Our target is an acylphosphatase from Bacteroidota, a small enzyme that hydrolyses acyl phosphates. The site we are looking at lies across two of its helices and an adjoining loop, and the binder is a nanobody.

Here is the target: MKTVRLIIKGKVQGVFYRATAKDVADLTGVKGWVKNLPDNNVEITATATEETLQKFINWCKQGPPKARVDDVIVEELDLEEFNGFRIIR

And here is the starting design: EVQLVESGGGLVQPGGSLRLSCAASGYTFRYNAVGWYRQAPGKGREFVAAIDWSGSTNYADSVKGRFTISRDNSKNTVYLQMNSLRAEDTAVYYCAAVDSARGGKLYWGQGTQVTVSS

Computed backbone of the complex, before any changes:
Amino acid sequence: MKTVRLIIKGKVQGVFYRATAKDVADLTGVKGWVKNLPDNNVEITATATEETLQKFINWCKQGPPKARVDDVIVEELDLEEFNGFRIIR
Amino acid sequence: EVQLVESGGGLVQPGGSLRLSCAASGYTFRYNAVGWYRQAPGKGREFVAAIDWSGSTNYADSVKGRFTISRDNSKNTVYLQMNSLRAEDTAVYYCAAVDSARGGKLYWGQGTQVTVSS
């Protein structure tokens, strides 16, 4: 189990990114949260097995159909446990 | 090309049971997580249950102890056994799958209606 912070850059707000990320996270067993940042990027904190995180990060690089993802910055964090995956304001 | 086809929906009385099936075609289904979502009238879509390729399951709190997800990889089919059904379980139920091996595309079925009513 690992915890990562992801910063999703591009046209990623107002395109259902957070809602779709929650759908993918719930389906794959990723725990954590997603929120919009003031700089128009999206931040995710995600906890899962290394294999599951790799699959989830691959989705994050694509995003939903209307998104344009320019970059995904990955930072490993100290392990943190979560109950489910939440969208945060 | 991944296709997901749901079946098994219907009208049932409170306290009753239904079993939903999701049949998949396409080579990536067996290597990915598959699950169920539902959407009630006037509400957003919500997660119900998922099962991954290793058999690990995850459930929404609202269905734990009442619903059971399972998969049969030989038939490329995922099942949702729904027991002790309540009026609030009334929704269109969608099968979903993620092709995480090739960029994480999310696939949806067409949905099957479940109605719990007296």
């Amino acid at each position: 189990m690992k915890t990562v912070r992801l910063i999703i850059k591009g046209k990623v707000q107002g395109v259902f990114y957070r809602a779709t990320a929650k759908d993918v996270a719930d389906l794959t067993g990723v725990k954590g949260w997603v929120k919009n940042l003031p700089d128009n990027n999206v931040e995710i904190t995600a906890t899962a097995t290394e294999e599951t995180l790799q699959k989830f990060i691959n989705w994050c690089k694509q995003g939903p159909p209307k998104a344009r993802v320019d970059d995904v910055i990955v930072e490993e964090l100290d392990l943190e446990e979560f109950n489910g995956f939440r969208i945060i304001r | 090309e991944v296709q997901l086809v749901e079946s098994g929906g219907g009208l049932v009385q409170p306290g009753g049971s239904l079993r939903l099936s999701c049949a998949a075609s396409g080579y990536t289904f067996r290597y990915n997580a598959v699950g169920w979502y539902r959407q009630a009238p006037g509400k957003g879509r919500e997660f119900v249950a998922a099962i991954d390729w290793s058999g690990s399951t995850n459930y929404a709190d609202s269905v734990k102890g009442r619903f059971t997800i399972s998969r049969d990889n030989s038939k490329n089919t995922v099942y949702l056994q729904m027991n002790s059904l309540r009026a609030e379980d009334t929704a269109v139920y969608y099968c979903a799958a993620v092709d995480s091996a090739r960029g994480g595309k999310l696939y949806w079925g067409q949905g099957t209606q479940v109605t719990v009513s007296s």

Every verdict on binding comes from assessing the interface of a predicted structure, so structures and outcomes are both computed, not measured. Numbering is sequential along each chain, with no antibody scheme.

At the start, the binder's Ala33, Tyr37, Ala50 and Val98 gather around target Leu27. Framework Arg45 forms a salt bridge with target Asp23, and framework Phe47 rests against target Asp26. On the other helix, target Lys55 meets the binder's Trp53 and Ser100. Each step mutates the best binder so far, which we call the parent.

We begin with Ala96→Tyr, at the base of CDR3. Per the model, it probably impairs recognition of the target severely. The alanine only grazes target Leu27, and with tyrosine the binder has no reliable placement. The ring may be too big for this spot, but we have no new contacts to check. We keep the parent.

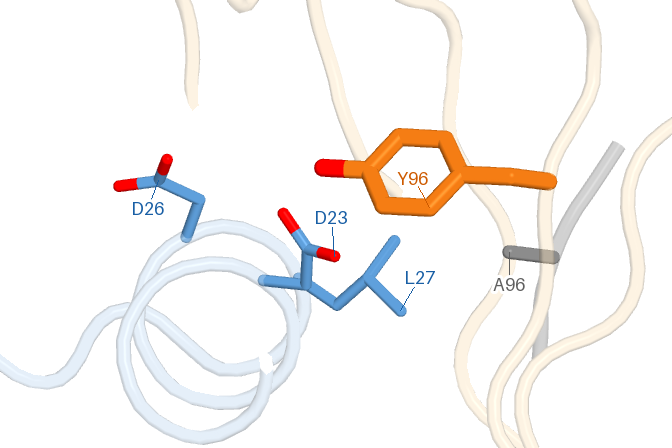
Ala96→Tyr beside target Asp23, Asp26 and Leu27, with the old side chain gray, the new one orange and target residues blue. In every panel, a dashed line is a polar contact in that particular model; only those that persist from model to model count as bonds in the text.

Next come Asn58→Arg in CDR2 and Lys105→Asn in CDR3. For this pair, predicted binding is higher. The binder's Asn58 hardly reaches target Asp26, whereas arginine hydrogen-bonds to that residue's backbone and lies against target Gly29. Position 105 stays in faint contact with target Gln62 and now brushes Trp59, while binder Tyr37 stops packing against target Asp23. Arginine's reach is a plausible explanation, though the mutations arrive together. Both are carried forward.

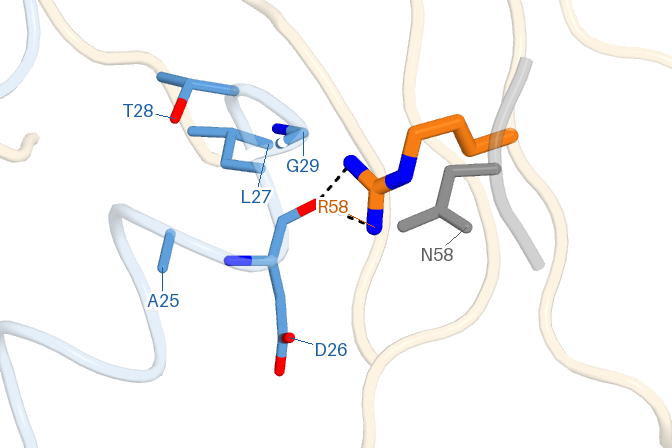
Asn58→Arg beside the target stretch from Ala25 to Gly29.

Now take Gly103→Pro, in CDR3. Of the two, parent and variant, the better predicted binder is the variant. Glycine skims target Asn58, Trp59 and Gln62; proline settles against target Lys61 and Gln62. Backbone hydrogen bonds appear from binder Tyr31 to target Lys55 and from binder Gly104 to target Asn58, although binder Ser100 leaves Lys55. Proline adds nonpolar surface and restricts the backbone, which may hold the loop in a useful shape. It joins the parent.

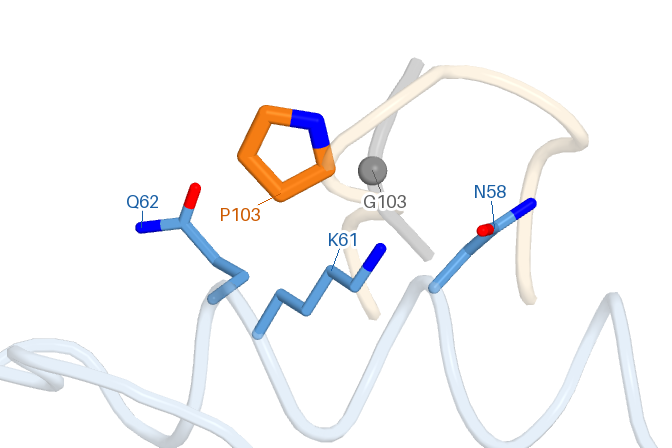
Gly103→Pro with target Asn58, Lys61 and Gln62.

The next step combines Arg58→Asn and Pro103→Asn. Introduced into this binder, they are a large setback for predicted binding. Position 58 gives up its hydrogen bonds to the backbone of target Asp26 and Leu27, and position 103 keeps only a trace of contact with target Gln62. Binder Tyr37 also loses its bond to target Leu27. Two patches loosen at once, so we cannot divide the blame. The parent stays.

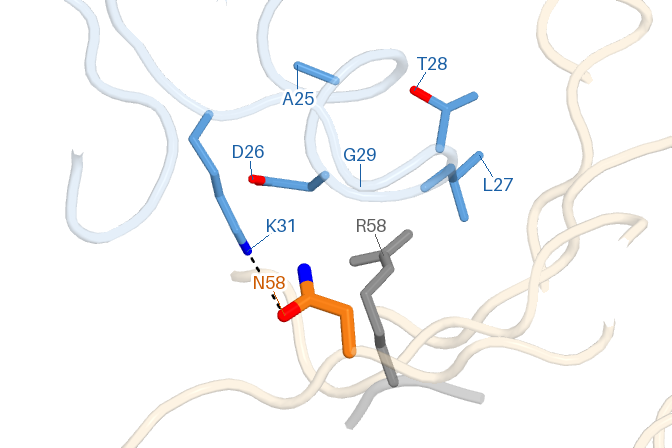
Arg58→Asn near target Asp26, Leu27 and Gly29.

What happens with Gly35→Ala in CDR1 and Ala101→Lys in CDR3 is that modelled binding goes down sharply. Position 101 scarcely meets target Asn58 either way. The new methyl at 35 presses on target Leu27, which glycine only grazed, but binder Ala50 loses that leucine and binder Ala33 loses target Thr28. Even a methyl may be enough to displace its neighbours here, though the lysine could contribute. Neither is kept.

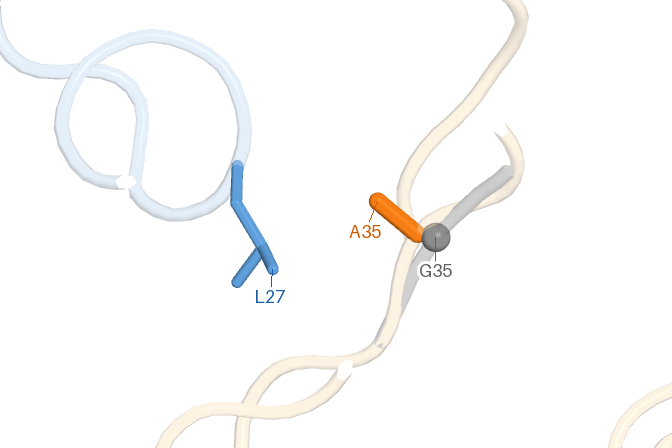
Gly35→Ala next to target Leu27.

We turn to Tyr31→Glu and Ala50→Leu. According to the model, they probably do great harm to recognition. In the parent, Tyr31 bonds through its backbone to target Lys55, and Ala50 sits against target Leu27. The variant finds no dependable pose. Leucine may overfill the space at 50, but we cannot separate that from the new charge at 31, and both are dropped.

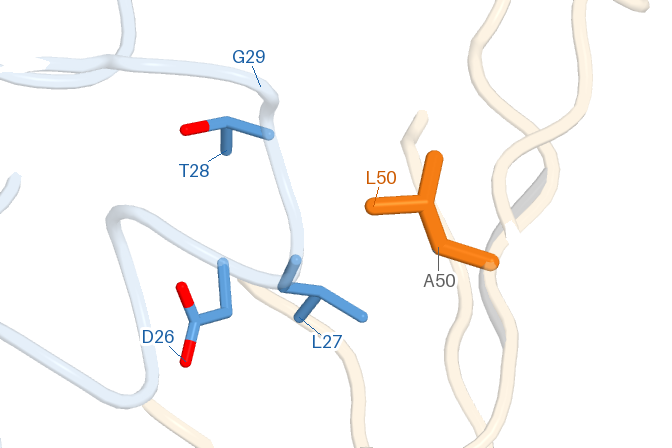
Ala50→Leu, laid onto the parent's pose, with target Asp26, Leu27, Thr28 and Gly29.

For Gly35→Glu with Trp53→Phe, computed binding is far lower. The parent's Trp53, in CDR2, hydrogen-bonds to target Glu51 and covers Glu51, Thr52 and Lys55. Phenylalanine lacks that donor, and glutamate at 35 would put a charge beside the greasy target Leu27. Either could hurt, but the variant's placement is too uncertain to tell us. The parent stands.

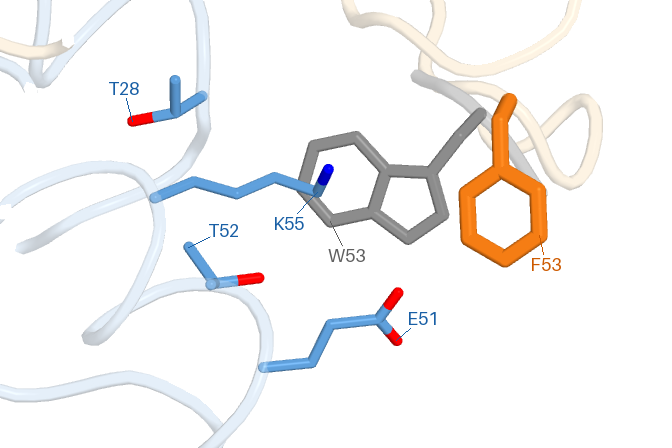
Trp53→Phe, laid onto the parent's pose, with target Thr28, Glu51, Thr52 and Lys55.

Then we have Ala50→Phe alone. Between parent and variant, the parent is predicted to bind far better, and we keep it. Alanine fits against target Leu27, while phenylalanine leaves the model without a convincing complex. This time the loss belongs to a single mutation. Together with the earlier leucine, it suggests that position 50 has room only for something small.

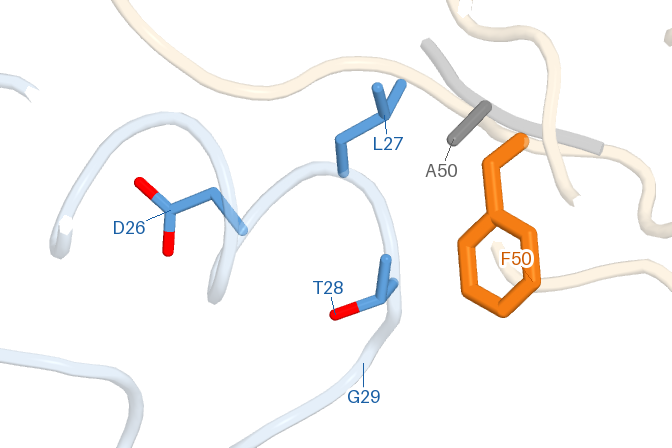
Ala50→Phe beside target Asp26, Leu27, Thr28 and Gly29.

Introduced into CDR1, Tyr31→Phe is an essentially neutral change for predicted binding. The backbone bond to target Lys55 fades to a light touch, and binder Ser100 returns to that lysine. Binder Pro103 loses target Lys61, and binder Gly104 loses its bond to target Asn58. These contacts seem dispensable or easily offset, as does the tyrosine hydroxyl. With no gain, the parent keeps tyrosine.

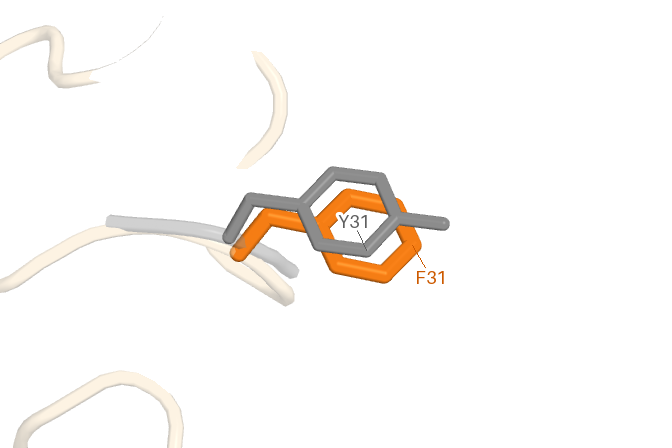
Tyr31→Phe, with no target residue close enough to be drawn.

With Asn32→Asp in CDR1 and Val98→Phe in CDR3, what happens is that predicted binding goes up. Asn32 has no steady partner, but aspartate forms a salt bridge with target Lys55. Valine reaches target Val24 and Leu27; phenylalanine adds Thr28 and Trp59, spanning both helices. Binder Gly104 gains a backbone bond to target Gln62, though binder Trp53 loses its bond to target Glu51. Charge pairing and fuller hydrophobic packing could each help, and both mutations enter the parent.

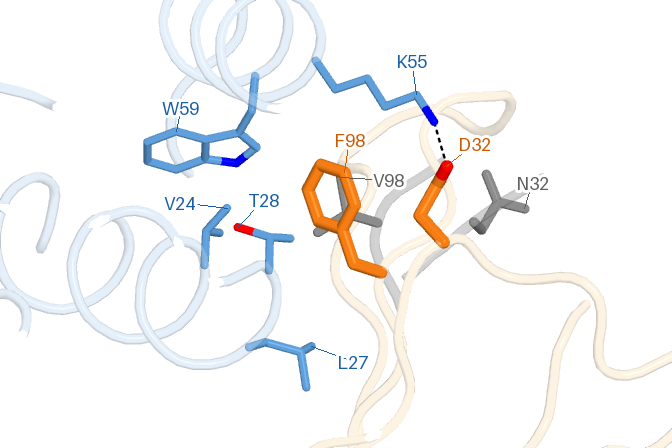
Val98→Phe and Asn32→Asp with target Val24, Leu27, Thr28, Lys55 and Trp59.

Next are Ala33→Pro and Ser100→Gln. Per the model, they probably impair recognition. Proline adds target Thr28 to alanine's contact with Leu27, and glutamine adds a hydrogen bond to target Lys55, where serine simply rested. But binder Asp32 loses its salt bridge, and binder Phe98 comes off target Leu27. The local gains apparently do not cover the losses elsewhere, so we stay with the parent.

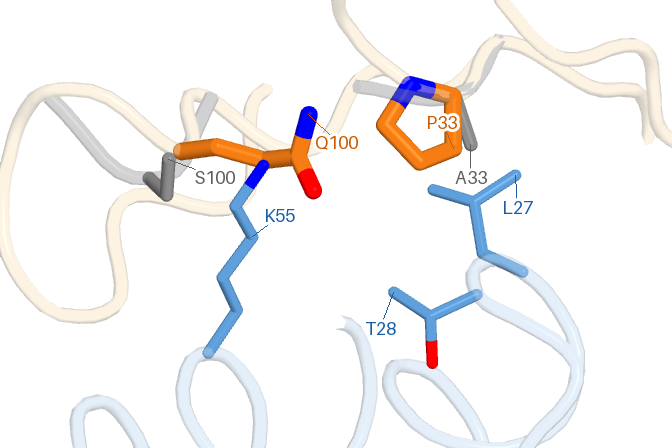
Ala33→Pro and Ser100→Gln with target Leu27, Thr28 and Lys55.

For Ala96→Tyr with Pro103→Ser, expected binding is much lower. Tyrosine lies against target Asp23 and Leu27, which is more than alanine manages. However, binder Tyr37 loses its bond to the backbone of that leucine, and binder Phe98 loses its packing there, which looks like crowding. Serine, like proline in this parent, only brushes target Gln62, but binder Gly104 no longer bonds to it. Neither mutation is kept.

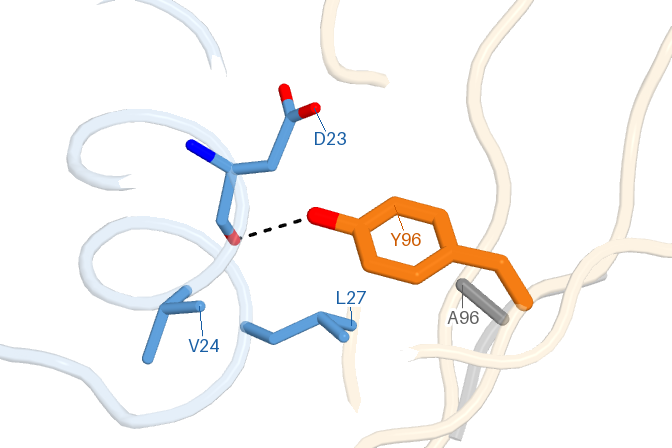
Ala96→Tyr with target Asp23, Val24 and Leu27.

Now consider Ser100→Gln and Leu106→Thr, both in CDR3. Of the two designs, the parent is by far the better modelled binder, and it remains. Glutamine again adds a hydrogen bond to target Lys55, this time with the salt bridge intact. Leucine covers target Val24, whereas the shorter, more polar threonine hardly reaches it. Losing that hydrophobic contact may matter, as may the lost bond from binder Gly104 to target Gln62.

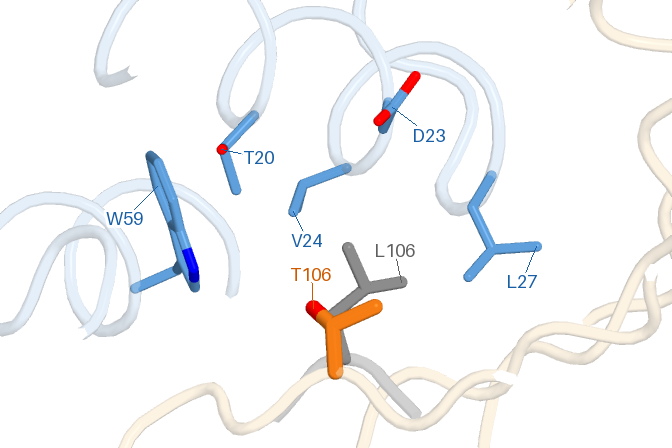
Leu106→Thr with target Thr20, Asp23, Val24, Leu27 and Trp59.

Introduced together, Ala96→Tyr and Ser100→Gln are a major setback for computed binding. Glutamine rests on target Lys55 just as serine does. Tyrosine at 96 takes up target Asp23 and Leu27, while binder Tyr37 loses its packing on both and its hydrogen bond to Leu27. The new ring seems to gain its contacts at the framework's expense, and we discard the pair.

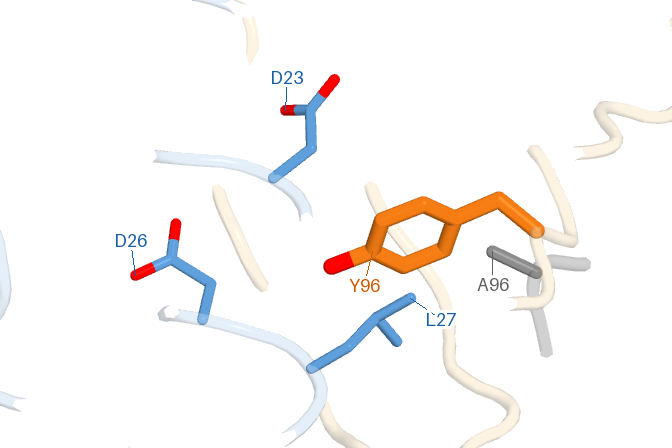
Ala96→Tyr with target Asp23, Asp26 and Leu27.

What happens with Tyr31→Asp and Ala96→Tyr is that predicted binding falls steeply. Position 31 has no stable contact before or after. Tyr96 again lies on target Asp23 and Leu27, and this time binder Phe98 loses the leucine while binder Asp32 loses its salt bridge to target Lys55. New contacts from binder Trp53 and Ser100 apparently fail to compensate. The parent is unchanged.

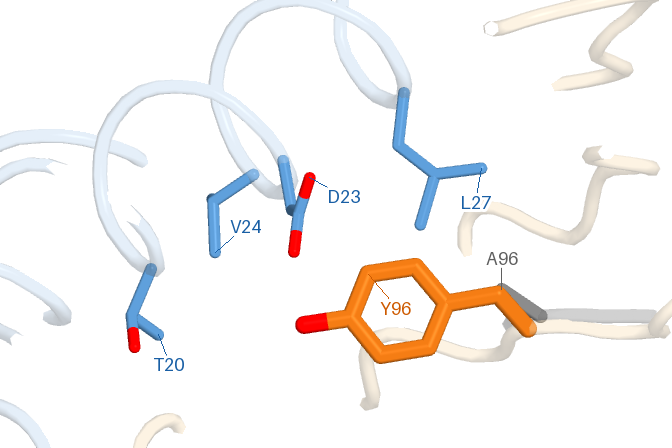
Ala96→Tyr with target Thr20, Asp23, Val24 and Leu27.

Within CDR1, we try Ala33→Asp and Gly35→Ala. The model says they probably weaken recognition greatly. Position 33 trades its packing on target Leu27 for a salt bridge to target Lys55, but binder Asp32 loses its own, so the bridge has merely moved. Ala35 again presses on target Leu27, and now binder Tyr37 stops packing there. The pocket around the leucine seems disturbed for no net gain in charge pairing. We keep neither.

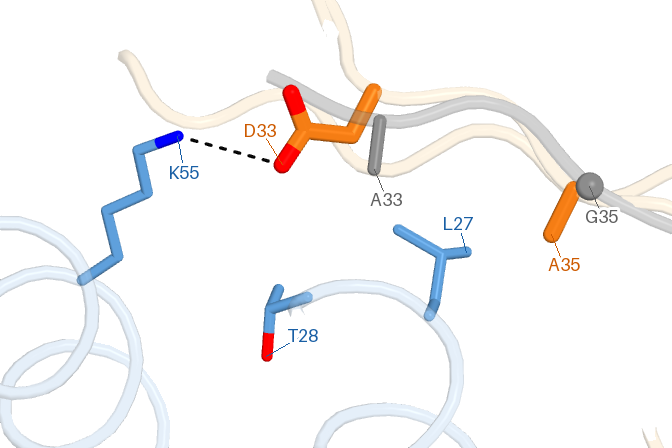
Ala33→Asp and Gly35→Ala with target Leu27, Thr28 and Lys55.

For Phe98→His and Gly104→Ser, modelled binding is lower. Histidine holds target Val24 and Thr28 but lets go of Leu27 and Trp59. Serine meets target Trp59 in place of glycine's backbone bond to Gln62, and binder Asn105 loses its hold on both. A smaller, more polar ring probably suits this patch less well, though the loop change may share responsibility. The parent stays.

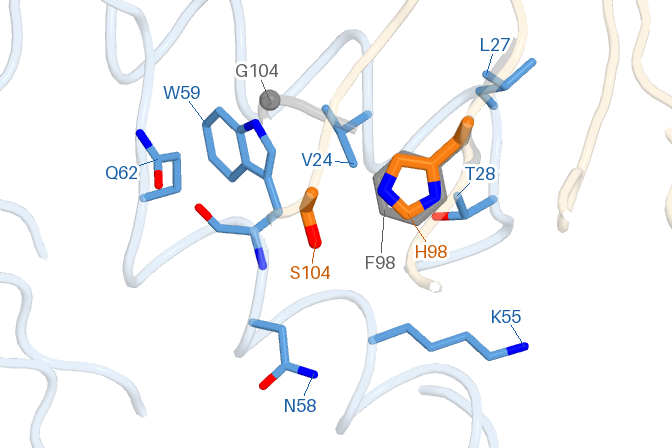
Phe98→His and Gly104→Ser near target Val24, Leu27, Thr28, Trp59 and Gln62.

Here is Ala96→Tyr by itself, on the current parent. Of the two, the parent is the far better predicted binder and is retained. Tyrosine turns a glancing contact with target Leu27 into packing on Asp23 and Leu27. Binder Tyr37 loses its bond to that leucine's backbone, and binder Asn105 leaves target Trp59. So this mutation is enough to do the damage alone, even while touching more of the target.

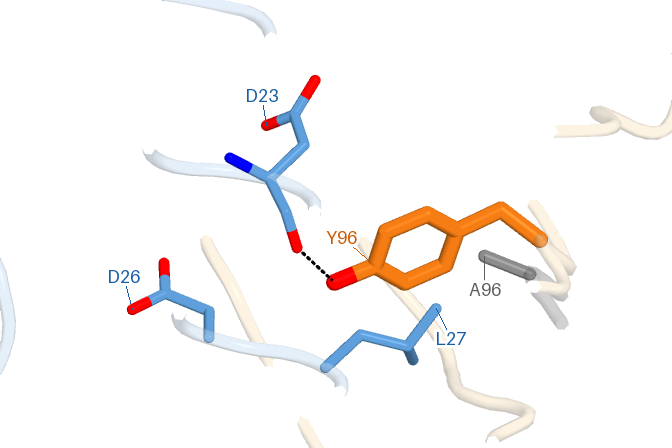
Ala96→Tyr beside target Asp23, Asp26 and Leu27.

Introduced as a pair, Asp32→Glu and Ala96→Tyr are a large setback for expected binding. Glutamate keeps the charge but not the salt bridge to target Lys55. Tyr96, like alanine, only grazes target Leu27 here, yet binder Tyr37 loses its packing on it. Because the tyrosine is harmful on its own, we cannot say what the longer acid costs. Neither is carried forward.

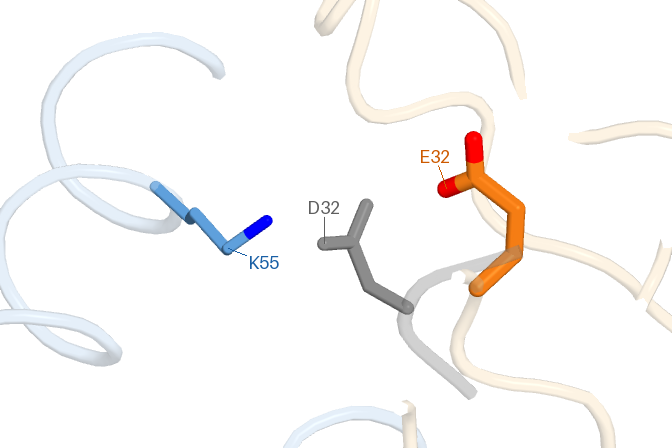
Asp32→Glu with target Lys55.

The best design overall therefore carries Asn32→Asp, Asn58→Arg, Val98→Phe, Gly103→Pro and Lys105→Asn. It is predicted to bind far better than the start, and its interface is modelled with confidence.

Its sequence is: EVQLVESGGGLVQPGGSLRLSCAASGYTFRYDAVGWYRQAPGKGREFVAAIDWSGSTRYADSVKGRFTISRDNSKNTVYLQMNSLRAEDTAVYYCAAFDSARPGNLYWGQGTQVTVSS

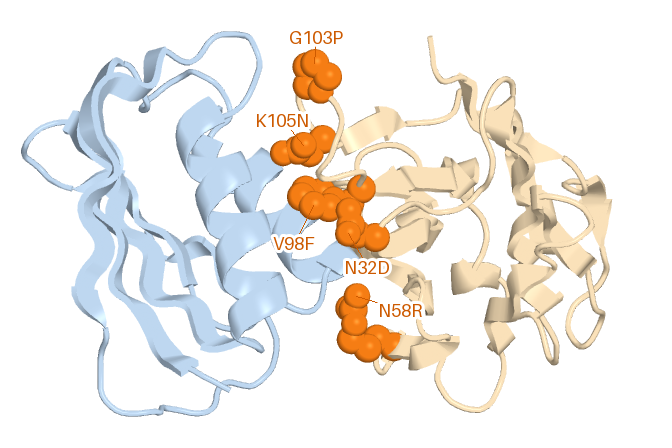
The whole final complex, with the target pale blue, the binder pale orange and the side chains that differ from the start as orange spheres.

So what does this target want from a binder? The predictions favor a close, uncrowded fit around target Leu27. On the binder, that means alanines at 33, 50 and 96, glycine at 35, and Tyr37 both packing and bonding to the target backbone. They favor hydrophobic bulk where there is room for it, with binder Phe98 reaching across to target Trp59 and binder Leu106 covering target Val24.

Around that core, the favored design offers well-placed polar partners: Asp32 for target Lys55, Arg45 for target Asp23, and Arg58 for the backbone of target Asp26 and Leu27. Its framework Phe47 and Trp108 lie against target Asp26 and Asp23, respectively. In CDR3, Pro103 may steady the loop that brings Gly104 and Asn105 to target Gln62. Of the five retained mutations, only the proline shows its benefit alone; the others come in pairs.

The predictions argue against large rings at binder positions 50 and 96. Less directly, since the evidence comes from paired mutations, they also disfavor adding a side chain at 35 or putting polar residues at 98 and 106. Above all, they disfavor a new contact that pushes an established neighbour off target Leu27.